A nanobody against inorganic pyrophosphatase

The surface covered by this nanobody, on the inorganic pyrophosphatase of Xanthomonas axonopodis pv. citri, comprised two loops rich in glycine and acidic residues, the adjoining strands and the C-terminal helix. It offered many carboxylates and exposed backbone groups. All structures and binding outcomes described here were computed, and none came from an experiment.

Target sequence: MGLELVTSGKNLPEEINVVIEIPKDSEPVKYEVDKASGAIFVDRILSTPMRYPCNYGYVPNTLCGDGDPADVLVVLPLPLVPGSVVRCRPVGVLRMSDEAGSDEKILAVPIEKIFSGYAHIEDINQVSSHWMERIGHFFEHYKDLEKGKWVKLDGWGGAAEAKRILTESVERYNSDAP

Starting nanobody: DVQLVESGGGLVQAGGSLRLSCAASGFNIRRWDTYWGRQAPGKGREWVSDITGSDGYTYYASSVKGRFTISRDNAKNTLYLQMNNLKPEDTALYYCVKRLRRRDGPLQVWGQGTQVTVSS

This is the structural model for those sequences.
């Protein structure tokens, strides 16, 4: 499979590799890559019929402050297959919290070679309000039917904040990963 | 070895204030997410507030937002919780946590806690 060989990217934090776990608009199945085996597991079936509004995945070889790899929402009008790797540019961060505390998601677009339609987007203020509203609504509500689970949005941060998070997550990985 | 030691709890009247401290050792609070949780008698654990390792951004549970302030002193490797306008419902054992979300990693590290009792 080879996913264990995928790095975080060649030009961090300006360019990142995102391993896709959940395709845009897919059925409400939460897929998750098992890092040990490289297989794509079904983590759970969502209790709501809501579909992820973006391709969703993670940056390999990163450790955020909560011990997980950095989570990424990839804005693209097309779904990407689970297990695919897309080269992206970070443009923002969704700040939110849930029953277990803060939960931040990086927002990214593919590099120009992959999709020129978003080449003009460098920061969160250049992302359409349509995308931002749909993403926010999804995360605020997708756990509504799960007992004891909730999400509260805390707003959006810009590209500089996303890049700092990514830079430190790579540094943390290189110092503290098993 | 990772250790977290809370202090600053006590008995306080409603409307009063307390400042909790959590001295961390064995890891750098600048690099990892840390949070305050609490557990009232006979109830489950409740996340109260956290501060992210990378950005130092702060997050609050709705029940405490506007009244509690989380902060840290990176040089002293110490996490703080300033609690203002305390209510009887804030009565709980308060503990700090080095936060981990991943299932296959080390377990979260918890302090022993410091008791806060708010009298009406």

Residues are numbered sequentially along each chain, without an antibody scheme. Initially the binder's CDR1 lay between target Gly65 and the helix, CDR2 reached the strands around target Arg95, and CDR3 met the loops bearing target Asp66 and Ser102. Each candidate was made from, and compared with, the best design so far, called the template.

1. R31A+W32Q+D55Q+R101N brought a large predicted loss. In the template's CDR1, Arg31 had paired with target Asp176 and Trp32 had rested against target Gly65, Arg172 and Asp176. Arg101 in CDR3 had formed salt bridges with target Asp66 and Asp98, while Asp55 in CDR2 only grazed the helix. The candidate could not be placed reliably. Losing complementary charges and an aromatic ring was a plausible cause, though no mutation was isolated.

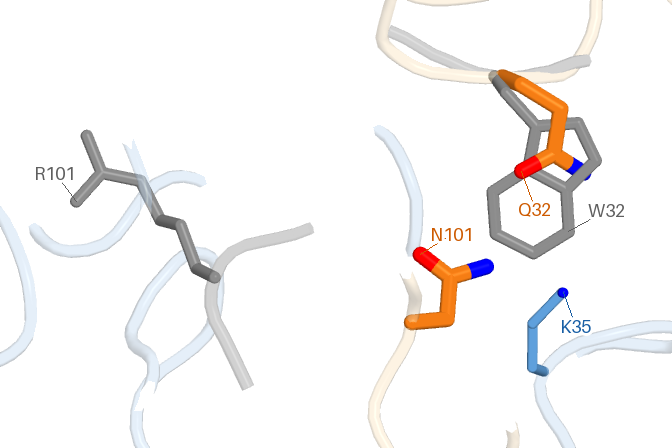
R101N and W32Q near target Lys35, with the old binder overlaid on the new pose, old side chains in gray, new ones in orange and target residues in blue. In every panel, a dashed line is a polar contact in that particular model; only those that persist from model to model count as bonds in the text.

2. D104E+Q108Y, both in CDR3, gave a predicted gain and became the template. Neither position had held a steady contact. Binder Tyr108 still had none, and binder Glu104 approached the like charges of target Glu32 and Asp34, so their own contacts did not explain the result. The benefit may have been indirect: binder Arg102 now paired with target Asp98 and lay against target Asp103, while binder Arg101 kept only glancing contact.

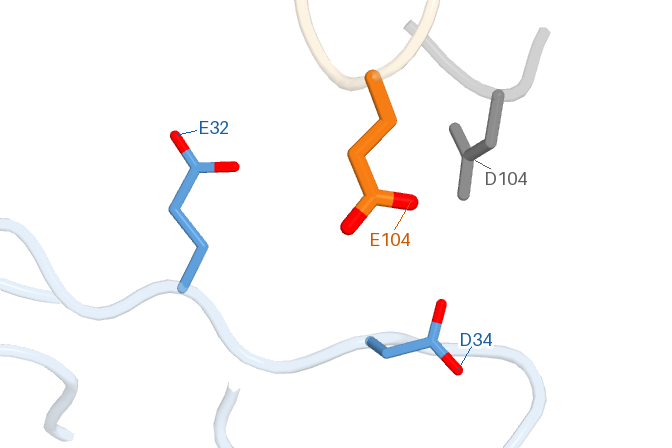
D104E with target Glu32 and Asp34, the old binder overlaid on the new pose.

3. D33N+Y57R left predicted binding essentially unchanged, and the template stood. Asn33 in CDR1 kept the backbone hydrogen bond to target Gly65 but lost contact with target Asp66. In CDR2, Arg57 traded the tyrosine's hydrogen bond to target Asp154 for a salt bridge with target Glu161, close to the positive target residues Arg95 and Arg164. Favorable and unfavorable changes may have cancelled.

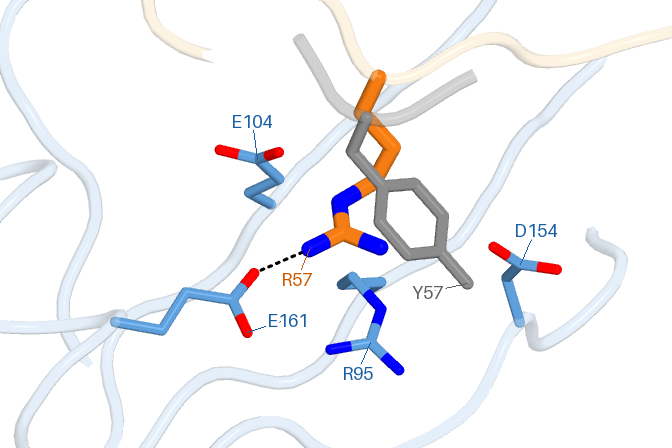
Y57R with target Arg95, Glu104, Asp154 and Glu161.

4. N28S+R99K produced a predicted loss. Position 28 in CDR1 had no steady contact in either form, and Lys99 in CDR3 reproduced the arginine's contact with target Asp66 and its hydrogen bond to the backbone of target Ala100. Other contacts came and went, including a lost bond from binder Asp33 to target Asp66, but none clearly accounted for the outcome.

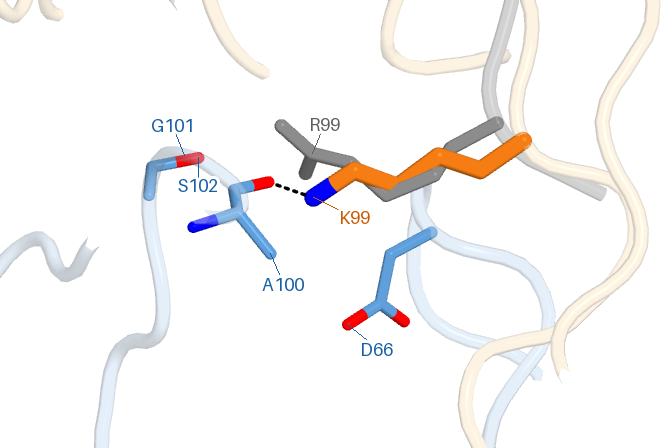
R99K with target Asp66, Ala100, Gly101 and Ser102.

5. With D33Q+D50S+D55W+R102K came a large predicted loss, and no dependable binding mode. Binder Asp33 had bonded to the backbone of target Asp66, binder Asp50 to target Ser102, and binder Asp55 had paired with target Arg164. Binder Arg102 had bridged target Asp98 and Asp103. Lysine keeps that charge but lacks arginine's broad array of hydrogen-bond donors; still, any of these disruptions could have been responsible.

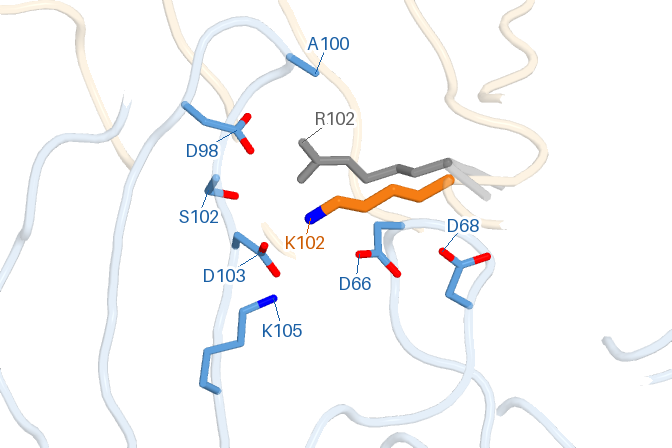
R102K with target Asp66, Asp68, Asp98, Ser102 and Asp103.

6. Y59H alone caused a large predicted loss. This CDR2 tyrosine had lain across target Arg95, Met96, Ser102, Glu104 and Asp154, hydrogen bonding to the glutamate. Histidine found new hydrogen bonds to target Ser102 and Asp154 but stayed packed only against the latter. New polar contacts apparently could not replace the coverage and reach of the larger phenolic ring.

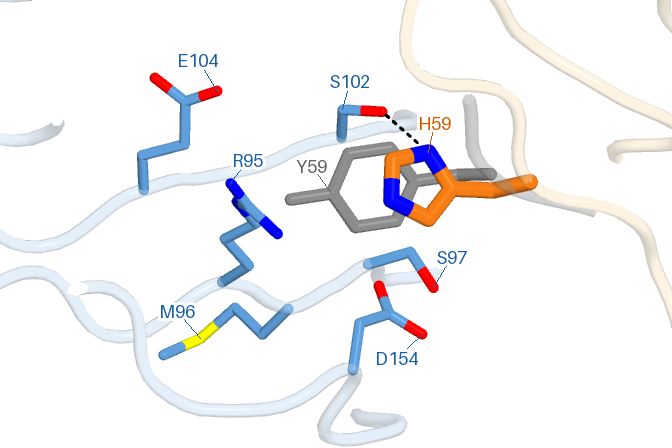
Y59H with target Arg95, Met96, Ser102, Glu104 and Asp154.

7. The CDR1 mutations W32Y+D33T led to a large predicted loss. Binder Trp32 had spanned target Leu63 and Gly65 in the loop and Arg172 and Asp176 in the helix, while binder Asp33 held the loop's backbone. The candidate's placement was uncertain. Tyrosine may have been too small for that span, or branched threonine may have disturbed the backbone pairing.

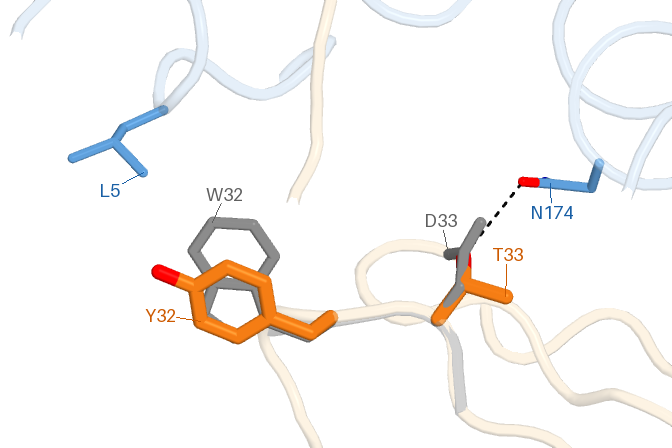
W32Y and D33T with target Leu5 and Asn174, the old binder overlaid on the new pose.

8. W32Q+D33M+R101Q+R102H resulted in a large predicted loss, with no trustworthy model of the complex. Binder Arg101 had only brushed the target in this template. Likelier causes were the changes to the CDR1 pair beside target Gly65 and the removal of binder Arg102, whose salt bridges a shorter, mostly neutral histidine would struggle to maintain.

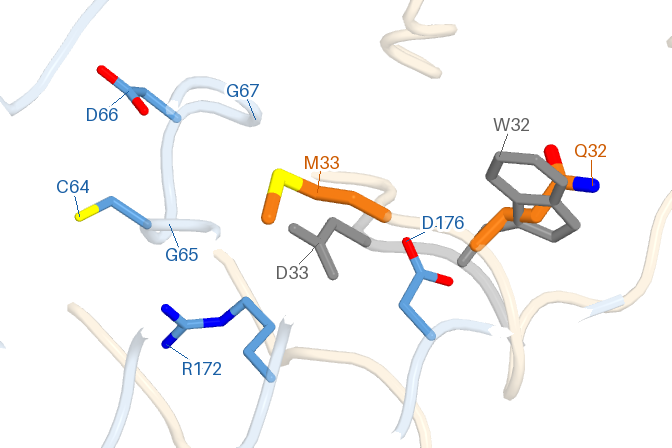
D33M and W32Q with target Gly65, Asp66, Arg172 and Asp176, the old binder overlaid on the new pose.

9. S54G+Y57R+R99I+L107E yielded a predicted gain, and all four mutations were carried forward. Binder Gly54 gave up the serine's contact with target Ile165. Binder Arg57 left the tyrosine's partners, target Arg95 and Asp154, to lie against that isoleucine and pair with target Glu104 and Glu168. Removing the serine may have opened an acidic site that the same arginine had not reached in candidate 3. In CDR3, Ile99 still touched target Asp66 without the hydrogen bond to target Ala100, and position 107 remained without steady contact. The credit could not be divided.

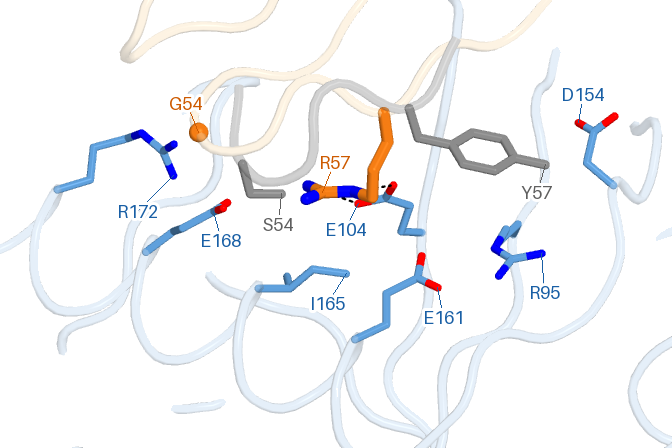
Y57R and S54G with target Arg95, Glu104, Asp154, Ile165 and Glu168.

10. For R57N+Y59W+I99H+L100N the outcome was a large predicted loss, and the binder's position was unresolved. Asparagine removed the charge with which binder Arg57 had engaged target Glu104 and Glu168, and tryptophan replaced binder Tyr59 with a bulkier ring lacking the hydroxyl. Either could have mattered, as could the changes to binder Ile99 and Leu100 beside target Asp66.

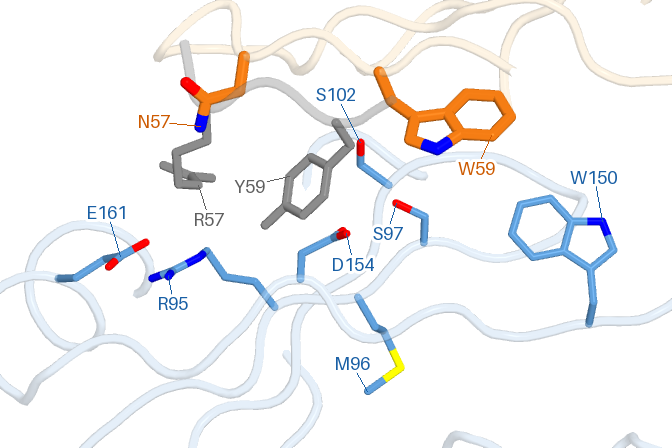
Y59W and R57N with target Arg95, Met96, Ser102, Trp150 and Asp154.

11. D33N by itself gave a slight predicted gain and entered the template. The binder's Asn33 retained the backbone pairing with target Gly65 and exchanged a hydrogen bond to the backbone of target Asp66 for one to target Ser102. Binder Arg102 also gained a salt bridge with target Asp103. A neutral amide of similar size probably suited these acidic loops a little better than a carboxylate.

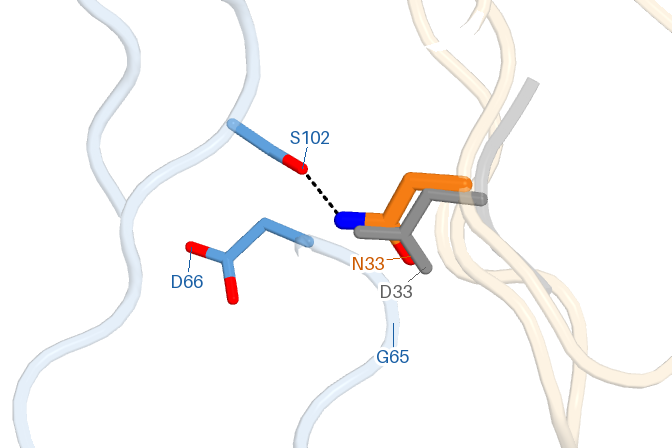
D33N with target Gly65, Asp66 and Ser102.

12. G53W, in CDR2, incurred a large predicted loss. Glycine had scarcely met the helix, whereas tryptophan pressed against target Cys64, Gly65, Glu168, Ser169 and Arg172. Meanwhile binder Trp32 lost its contacts with target Gly65 and Arg172. The new ring seemed to compete for a site that was already well filled.

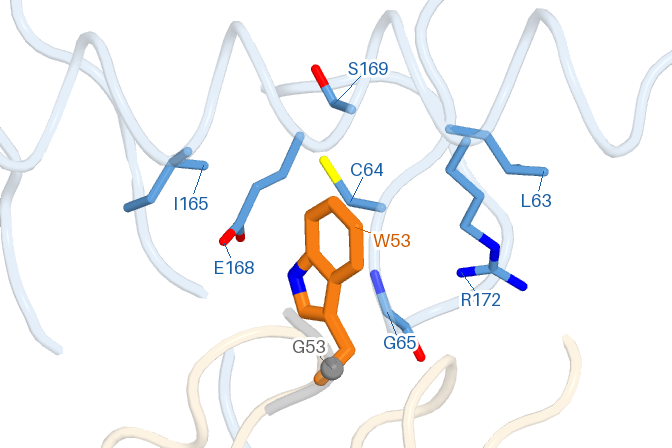
G53W with target Cys64, Gly65, Glu168, Ser169 and Arg172.

13. R31N made no appreciable difference to predicted binding and was not retained. The CDR1 asparagine lost the salt bridge with target Asp176 but preserved the backbone hydrogen bond to target Arg172. That salt bridge therefore appeared dispensable, as exposed ion pairs often are, although shifts elsewhere may have compensated.

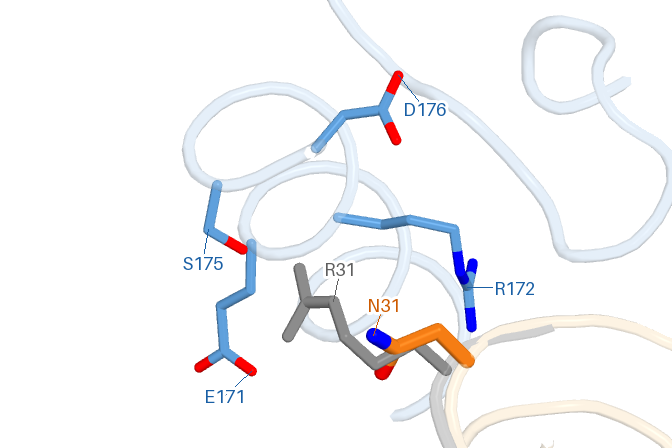
R31N with target Glu171, Arg172, Ser175 and Asp176.

14. W32D+G53Q+R57K+Y59S showed a large predicted loss and no reliable placement. Small polar side chains replaced binder Trp32, between loop and helix, and binder Tyr59, over the strands. Losing both rings was a likely cause, but added bulk at binder position 53 or altered salt bridges from position 57 may have contributed.

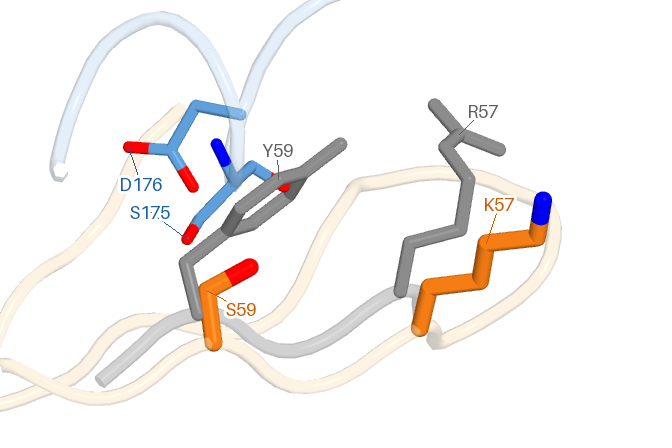
Y59S and R57K with target Ser175 and Asp176, the old binder overlaid on the new pose.

15. N33R+I99R+L100R+R103N returned a large predicted loss, leaving the binding geometry undefined. Binder Arg103 had paired with target Glu21 and rested on target Asp68. The new arginines replaced binder residues lying along target Gly65 to Gly67, where together they may have been crowded. Adding net positive charge was evidently not enough, even against an acidic surface.

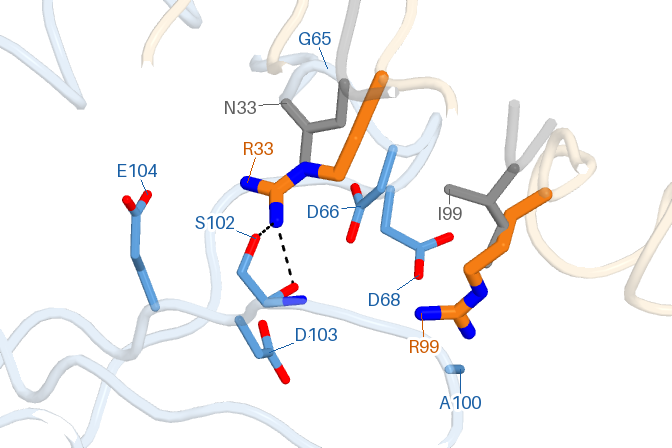
N33R and I99R with target Gly65, Asp66, Asp68, Ser102 and Asp103.

Candidate 11 was the best design overall, a large predicted gain over the start with a confidently modelled interface. It carried D33N+S54G+Y57R+R99I+D104E+L107E+Q108Y.

Final nanobody: DVQLVESGGGLVQAGGSLRLSCAASGFNIRRWNTYWGRQAPGKGREWVSDITGGDGRTYYASSVKGRFTISRDNAKNTLYLQMNNLKPEDTALYYCVKILRRREGPEYVWGQGTQVTVSS

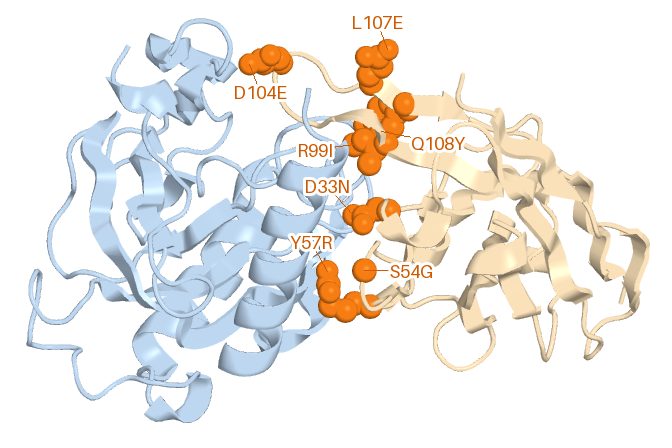
The final complex, with the target in pale blue, the binder in pale orange and side chains that differ from the start as orange spheres.

The predictions favored a binder with aromatic rings at two sites: Tyr59 over the target's strands, supported by a single mutation, and Trp32 between loop and helix, supported less directly. They favored arginines placed among target carboxylates, with binder Arg57 at target Glu104 and Glu168, binder Arg102 at target Asp66, Asp98 and Asp103, and binder Arg103 at target Glu21, though none was tested alone. Short polar side chains, the binder's Asn33 and Asp50, supplied hydrogen bonds to target Ser102, while binder position 31 did not need its charge. The predictions disfavored a bulky residue at binder position 53, histidine in place of Tyr59, and combinations that removed the aromatic rings or massed new arginines against the target's Gly65 loop.